# An antibody Fv against the GpW protein

The starting design was an antibody Fv, a paired heavy and light variable domain, modelled against the GpW protein.

Target sequence: MDPTVLAWALAQPAGTRAAVLAAAFTGGTTRVTFDGRTVEYRSLDELGRALSVLHTAENAAARRPSVTFASFSREGSR

Starting design: VH: EVQLVESGGNLVQPGGSLRLSCEVSGFTFSKSSMSWVRQAPGQGLEWLSIIFANGQTFYAESVKDRFTISRPDSKNTLYLQMNSLRAEDTGTYFCARTDFPKGSSMDVWGQGTTVTVSS VL: DIQMTQSPSSLSASVGDRVTITCQASQDIRNLLNWYQQKPGKAPKLLIYGASNLHTGVSSKFSGSGSGTHFTLTISSLQPEDIATYYCQQVYSLLSSFGGGTKVEIK

Here is the predicted structure of the unmutated complex.
Amino acid sequence: MDPTVLAWALAQPAGTRAAVLAAAFTGGTTRVTFDGRTVEYRSLDELGRALSVLHTAENAAARRPSVTFASFSREGSR
Amino acid sequence: EVQLVESGGNLVQPGGSLRLSCEVSGFTFSKSSMSWVRQAPGQGLEWLSIIFANGQTFYAESVKDRFTISRPDSKNTLYLQMNSLRAEDTGTYFCARTDFPKGSSMDVWGQGTTVTVSS
Amino acid sequence: DIQMTQSPSSLSASVGDRVTITCQASQDIRNLLNWYQQKPGKAPKLLIYGASNLHTGVSSKFSGSGSGTHFTLTISSLQPEDIATYYCQQVYSLLSSFGGGTKVEIK
Repeated sequence: MDPTVLAWALAQPAGTRAAVLAAAFTGGTTRVTFDGRTVEYRSLDELGRALSVLHTAENAAARRPSVTFASFSREGSR
Repeated sequence: EVQLVESGGNLVQPGGSLRLSCEVSGFTFSKSSMSWVRQAPGQGLEWLSIIFANGQTFYAESVKDRFTISRPDSKNTLYLQMNSLRAEDTGTYFCARTDFPKGSSMDVWGQGTTVTVSS
Repeated sequence: DIQMTQSPSSLSASVGDRVTITCQASQDIRNLLNWYQQKPGKAPKLLIYGASNLHTGVSSKFSGSGSGTHFTLTISSLQPEDIATYYCQQVYSLLSSFGGGTKVEIK
């Protein structure tokens, strides 16, 4: 997992999806509850990839890309 | 009561090795992230390393490849293995608990153990 | 590498004075800054987290403010028990760093 992505997620406001996933990642837990829904990841690596997807999506939205990147990881969670 | 007690500080020669210990009580060690911070005599605080509850580790560049942080959960003890010691490693070494939900702050500190590296 | 610059490096003030300590970051760190107090011969103690949040059990004479690159710690009325060195810490990066400290003394 990219330490820059983790630092970004830990810096997000409490209760945001990024902050909740980051807390679970650092704690070594793979069962995450957000917005009334519970997702169980198969591993910390899978949870880490979900964080990376979230970070990429937020940076793309902020940057207004000239080319749309279509891919989303099967590891999305909510 | 939450307590952190460091030990293992000693006088060592340059190039030597030393292992510091931090004994943890009063909270669930296996679920906590832990850090090491040092302070040279008369100087400020220097962040050294963190280990997450998940076992991942990160190091300041000044100690990377020479120091190893570890946390065998069965012992409630945090360690710092220090190799290839240099005079600039002289100082007081603190362990601290890092609380990510509260601003990634170091909310509990030990009293420190002193390391002297003297040629 | 995020450099944290504290000023002043030391100060002397009278009992009852309002004391302000500043911390400057080499880049925008949002509100991801903590303040610590270290009394002579003792371990550091957390005062403020997230730039402005008072840690549990810490006197309300301490307050923090700022965001981005400029931060302040204020002691509303300096007392003898406040003789200490004060440190800021950025936690924007996982590779954290402290400021150089501000030593506070009583005249």

Every structure and outcome here was computed, and no affinity measurement backs any statement about binding. Binder residues carry H: for the heavy chain or L: for the light chain, and residues without a prefix belong to the target. Numbering runs sequentially along each chain and follows no antibody scheme.

The Fv sat across two helical stretches of the target, one near the N terminus and one around Phe25 and Thr26. In CDR-H2, H:Ala53 and H:Asn54 made backbone hydrogen bonds with Thr26, H:Phe52 lay against Leu6 and Thr26, H:Gln56 met Phe25, and H:Phe58 touched Pro3. From CDR-H3, H:Phe100 bridged Leu10 and Thr26. The light chain followed the N-terminal helix, with L:Leu94 against Pro3, Leu6 and Ala7, and with L:Arg30 and L:Leu32 at Ala11.

## CDR-H2 and CDR-L1 on either side of the site

The first candidate carried H:N54I, which was predicted to destabilize the complex severely. H:Asn54 had hydrogen-bonded to the backbone of Phe25 and rested on Thr26, while its own main chain paired with that of Thr26. With isoleucine, no reliable binding mode emerged. Isoleucine has no side-chain group that can make a hydrogen bond, and its branched shape may also have strained the loop.

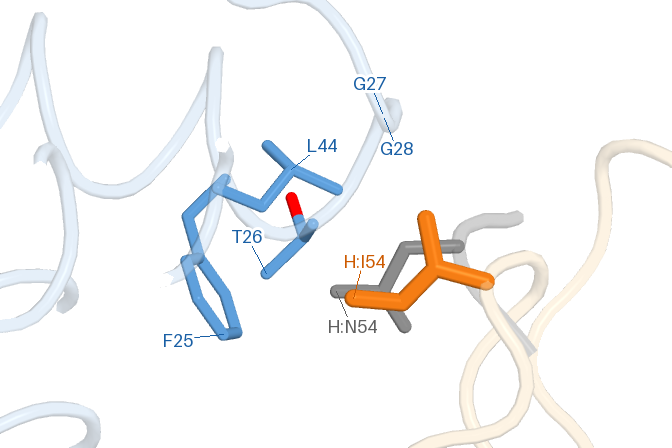
H:N54I is shown near Phe25, Thr26 and Leu44, with the old side chain in gray, the new one in orange and the target's residues in blue. Here and below, any dashes link polar atoms that lie close in one sampled model; the text goes by what most predictions agree on, which may be fewer bonds.

On the light chain, L:R30T was computed to be roughly neutral. The long arginine had reached the backbone of Ala11 with a hydrogen bond, whereas the short threonine made no consistent contact, and the Fv adopted a different pose. That bond therefore seemed dispensable, although the new pose complicated the comparison. The starting design remained the best design so far.

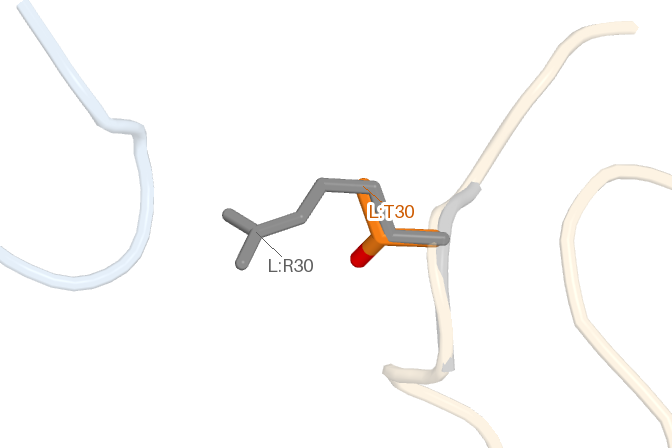
L:R30T is shown with the old binder laid onto the new pose, and no target residue is near enough to be drawn.

Next came H:F52V, a mutation predicted to stabilize the complex. Phenylalanine had touched both Leu6 and Thr26, and the smaller valine kept only Thr26. The pose shifted, and H:Ala53 lost its backbone bond with Thr26 and its contact with Gly27. In exchange, CDR-L3 engaged more fully: L:Tyr92 met Thr4, L:Leu95 met Pro3, and L:Leu94 formed a main-chain hydrogen bond with Pro3. Removing the bulky ring plausibly let the Fv settle against the N-terminal helix. This candidate became the best design so far.

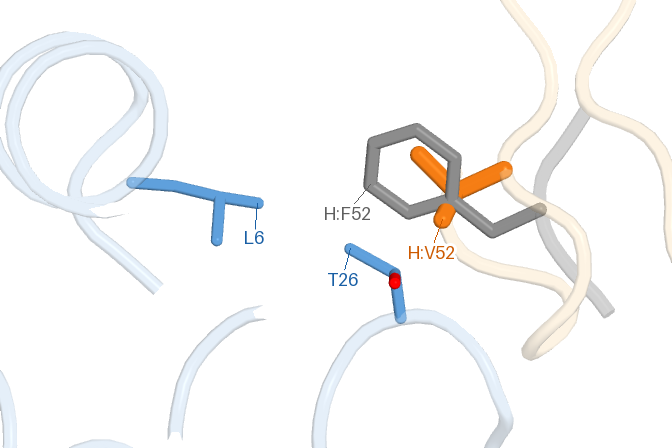
H:F52V is shown with Leu6 and Thr26.

## The heavy chain around Thr26

Together, H:N54D and H:F100S were computed to be highly unfavorable. Asparagine had bonded to the target backbone at Phe25 and Thr26, and phenylalanine had covered Leu10 and Thr26, but the double mutant could not be placed with confidence. Aspartate resembles asparagine in shape but cannot donate a side-chain hydrogen bond, and serine offers almost no nonpolar surface. Either change could have been responsible, and both were dropped.

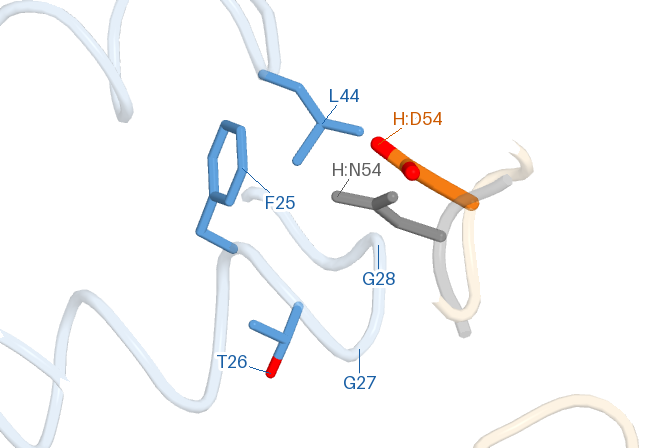
H:N54D is shown near Phe25, Thr26 and Leu44, with the variant laid onto the earlier design's pose.

## CDR-L3 beside Thr4

With L:S93Y, the complex was predicted to be greatly destabilized. In the best design so far, L:Ser93 lay against Thr4, directly beside the backbone bond from L:Leu94 to Pro3. The tyrosine variant had no convincing pose. Where the main chains approach so closely, there may have been too little room for an aromatic ring.

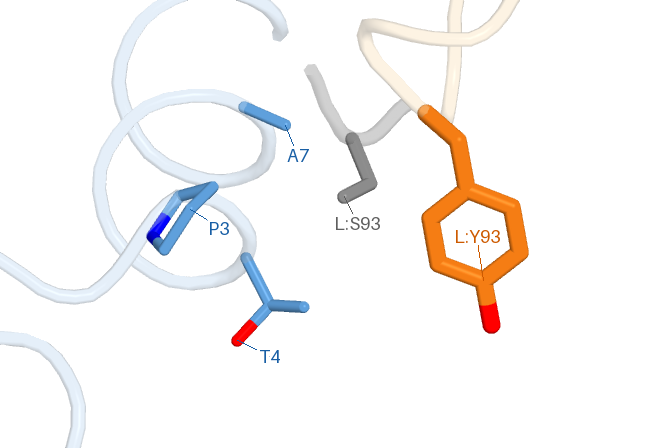
L:S93Y is shown with Pro3, Thr4 and Ala7.

At the same position, L:S93D also came out as strongly unfavorable in the calculation. Serine's contact with Thr4 gave way to a model with no dependable placement. Aspartate is much smaller than tyrosine, so even modest extra bulk may have been too much, and shielding a negative charge from water could have added to the cost. Serine stayed.

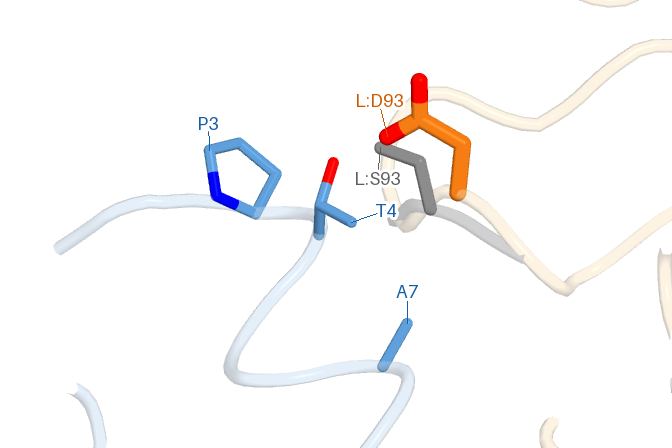
L:S93D is shown beside Pro3, Thr4 and Ala7.

## CDR-H3 between Leu10 and Thr26

H:F100P was predicted to destabilize the complex by a wide margin. Proline still touched Leu10, but it lost the contact that phenylalanine had made with Thr26. Its compact ring apparently could not span the two helical stretches, and its constrained backbone may have altered the loop as well.

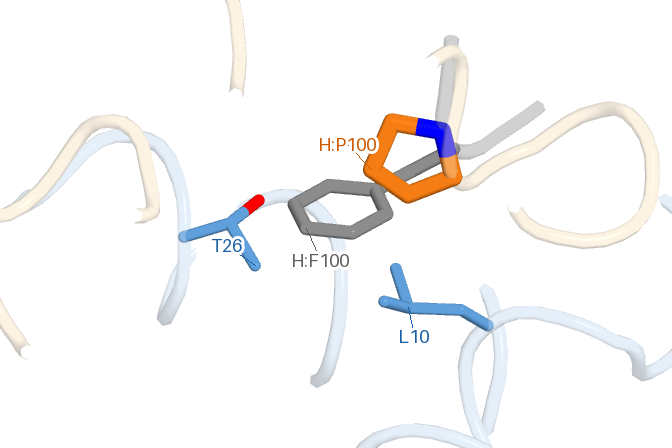
H:F100P is shown with Leu10 and Thr26.

A large destabilization was also predicted for H:F100R. Here the packing against Leu10 and Thr26 was replaced by an uncertain pose. Arginine has ample length, but it brings a charged, flexible chain to a largely nonpolar surface. Taken with the proline result, this suggested that the position needed both reach and hydrophobic character, so phenylalanine was retained.

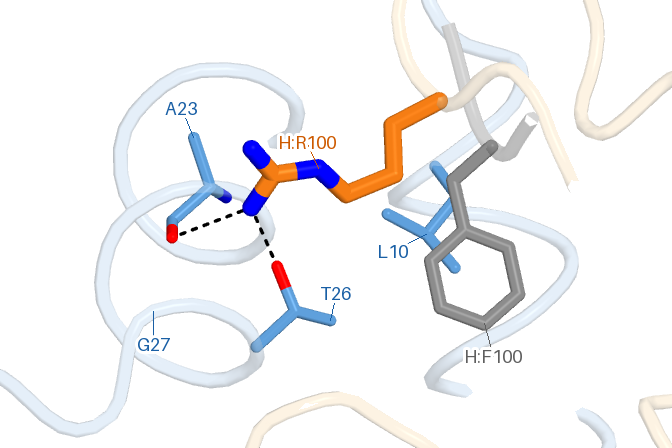
H:F100R is shown among Leu10, Ala23, Thr26 and Gly27.

## Along the N-terminal helix

The mutation L:L32K was computed to be very unfavorable. Leucine had rested on Ala11, and with lysine the Fv found no well-defined position. The methyl group of alanine suits a nonpolar partner and offers nothing to compensate an ammonium group, which probably explains why even this small contact was so sensitive.

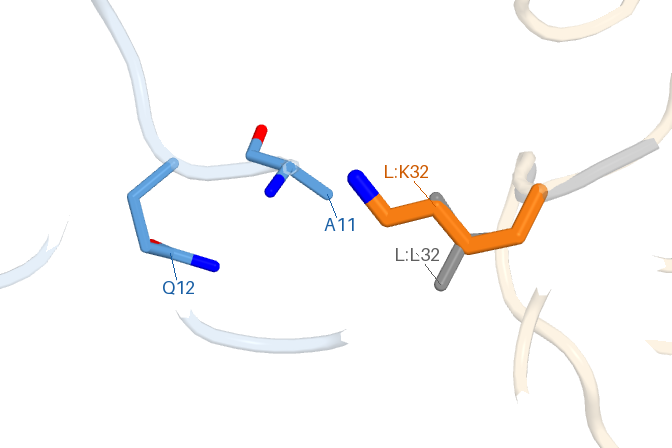
L:L32K is shown near Ala11 and Gln12, with the variant laid onto the earlier design's pose.

One candidate combined H:F58L with L:L94I, and the pair was predicted to be sharply destabilizing. Both original residues had touched Pro3, and L:Leu94 had also bonded to its backbone and packed against Leu6 and Ala7. No trustworthy pose remained. Both replacements were hydrophobic, so shape was the likelier problem: one removed a flat ring, and the other moved a branch closer to the main chain. Their separate effects could not be distinguished.

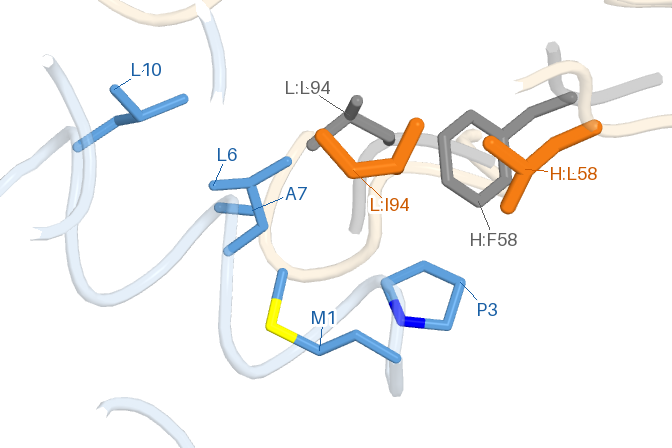
L:L94I and H:F58L are shown with Met1, Pro3, Leu6, Ala7 and Leu10.

Tested alone, L:L94W was likewise computed to be deeply unfavorable. Leucine had fitted among Pro3, Leu6 and Ala7 while holding its backbone bond, but the tryptophan variant yielded no credible arrangement. The indole was probably too large for that patch of helix. The design carrying only H:F52V was still the best design so far.

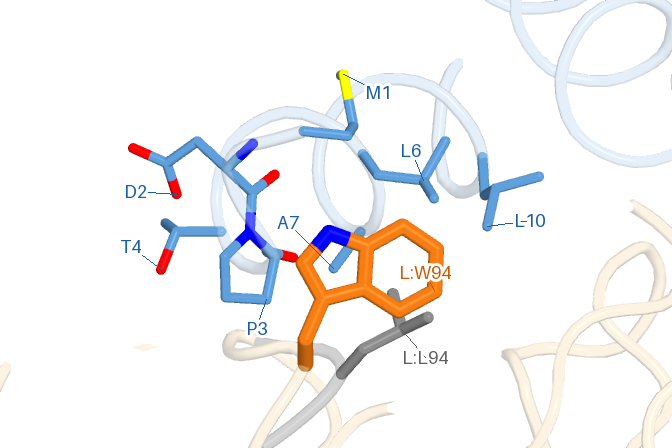
L:L94W is shown near Pro3, Leu6, Ala7 and Leu10, with the variant laid onto the earlier design's pose.

## CDR-H2 between Met1 and Phe25

For H:F58W, the computed effect was favorable. Phenylalanine had contacted only Pro3. Tryptophan kept that contact, extended to Met1 and Leu6, and hydrogen-bonded to the backbone of Met1, although L:Leu94 lost its contact with Ala7. Near the target's N terminus there seemed to be space for a broader ring, and the indole also supplies a hydrogen-bond donor that phenylalanine lacks. The mutation was carried forward alongside H:F52V.

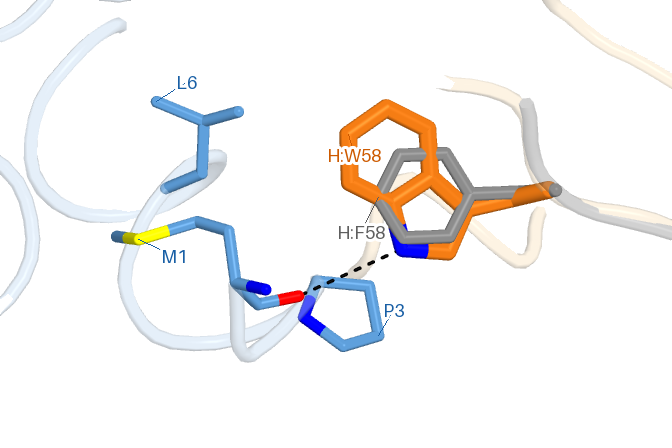
H:F58W is shown with Met1, Pro3 and Leu6.

Adding H:V52L and H:Q56Y together was predicted to stabilize the complex further. Valine had touched only Thr26, and leucine reached Phe25 too. Glutamine had touched only Phe25, whereas tyrosine packed against Met1, Phe25 and Leu44 and hydrogen-bonded to Asp45. Meanwhile, H:Trp58 gave up its bond to Met1 and its contact with Leu6. Wider coverage of the hydrophobic surface around Phe25 plausibly outweighed those losses, but neither mutation could be credited alone. Both entered the best design so far.

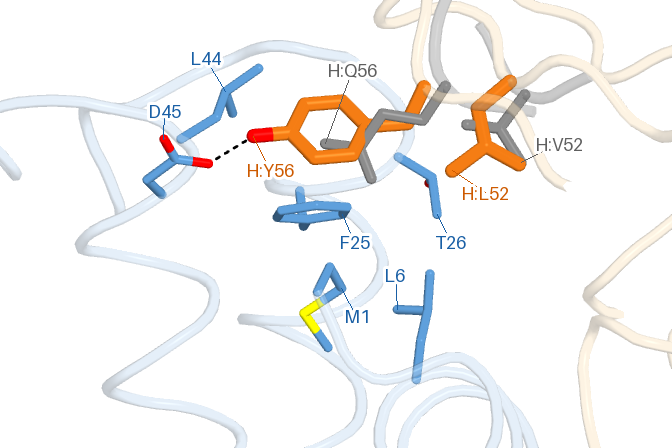
H:Q56Y and H:V52L are shown with Met1, Leu6, Phe25, Thr26, Leu44 and Asp45.

## Polar groups near Thr4 and Asp45

Back in CDR-L3, L:S93N was computed to be unfavorable. Asparagine touched Thr4 just as serine had, but its neighbors suffered: L:Tyr92 lost Thr4, and L:Leu94 lost its backbone bond with Pro3. Since asparagine is uncharged, charge could not be the whole story at this position. All three replacements were larger than serine, consistent with a tight space in which extra bulk displaces the loop. The mutation was not kept.

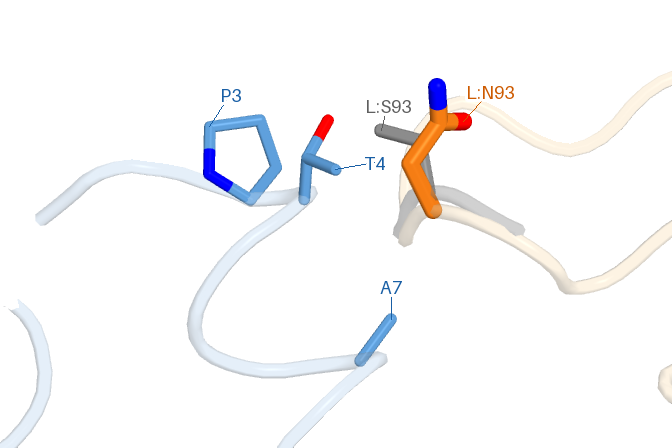
L:S93N is shown next to Pro3, Thr4 and Ala7.

The mutation H:Y56F left the predicted stability essentially unchanged. Phenylalanine preserved the packing on Met1 and Phe25 while losing both the Leu44 contact and the hydrogen bond to Asp45. This suggested that the hydroxyl added little, perhaps because water could serve Asp45 about as well. The tyrosine version stayed in place.

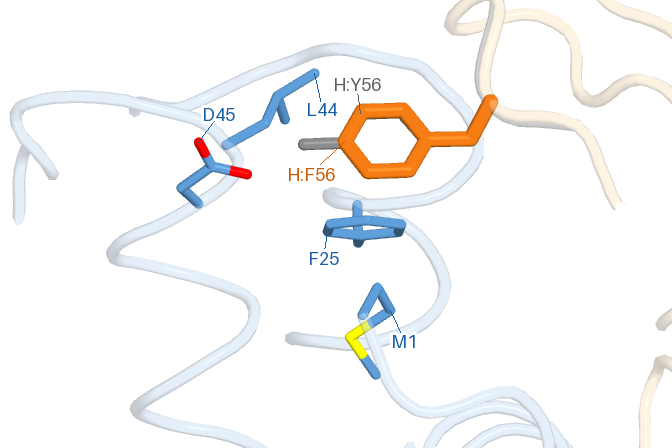
H:Y56F is shown with Met1, Phe25, Leu44 and Asp45.

## The assembled interface

The best design overall differed from the start by H:F52L, reached by way of valine, together with H:Q56Y and H:F58W. All three lay in CDR-H2, and the light chain was unchanged. Its complex was predicted to be far more stable than the starting one, and the interface was modelled with confidence.

Final design: VH: EVQLVESGGNLVQPGGSLRLSCEVSGFTFSKSSMSWVRQAPGQGLEWLSIILANGYTWYAESVKDRFTISRPDSKNTLYLQMNSLRAEDTGTYFCARTDFPKGSSMDVWGQGTTVTVSS VL: DIQMTQSPSSLSASVGDRVTITCQASQDIRNLLNWYQQKPGKAPKLLIYGASNLHTGVSSKFSGSGSGTHFTLTISSLQPEDIATYYCQQVYSLLSSFGGGTKVEIK

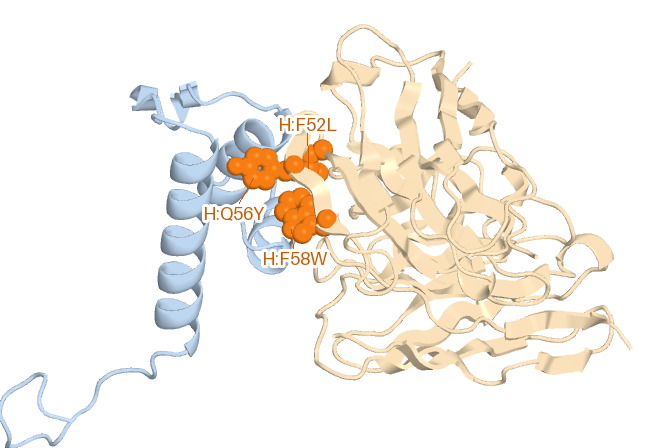
The whole final complex is shown with the target in pale blue, the binder in pale orange and the side chains that differ from the start as orange spheres.

The predictions favored a binder that covered the nonpolar surface formed by Met1, Pro3, Leu6, Leu10 and Phe25 while hydrogen-bonding to the target's backbone. On the heavy chain, that meant an aliphatic residue at H:52, asparagine at H:54 to engage Phe25 and Thr26, tyrosine or phenylalanine at H:56, tryptophan at H:58, and phenylalanine at H:100 to bridge Leu10 and Thr26. On the light chain, they favored leucine at L:32 against Ala11, a small serine at L:93, and leucine at L:94 with its main chain paired to Pro3.

The predictions argued against positive charge at L:32 or H:100, proline at H:100, isoleucine at H:54, and extra bulk at L:93 or L:94. The side-chain hydrogen bonds to Ala11 and Asp45 appeared optional, so the computed preference was for well-fitted packing that left the backbone pairing at Pro3 and Thr26 intact.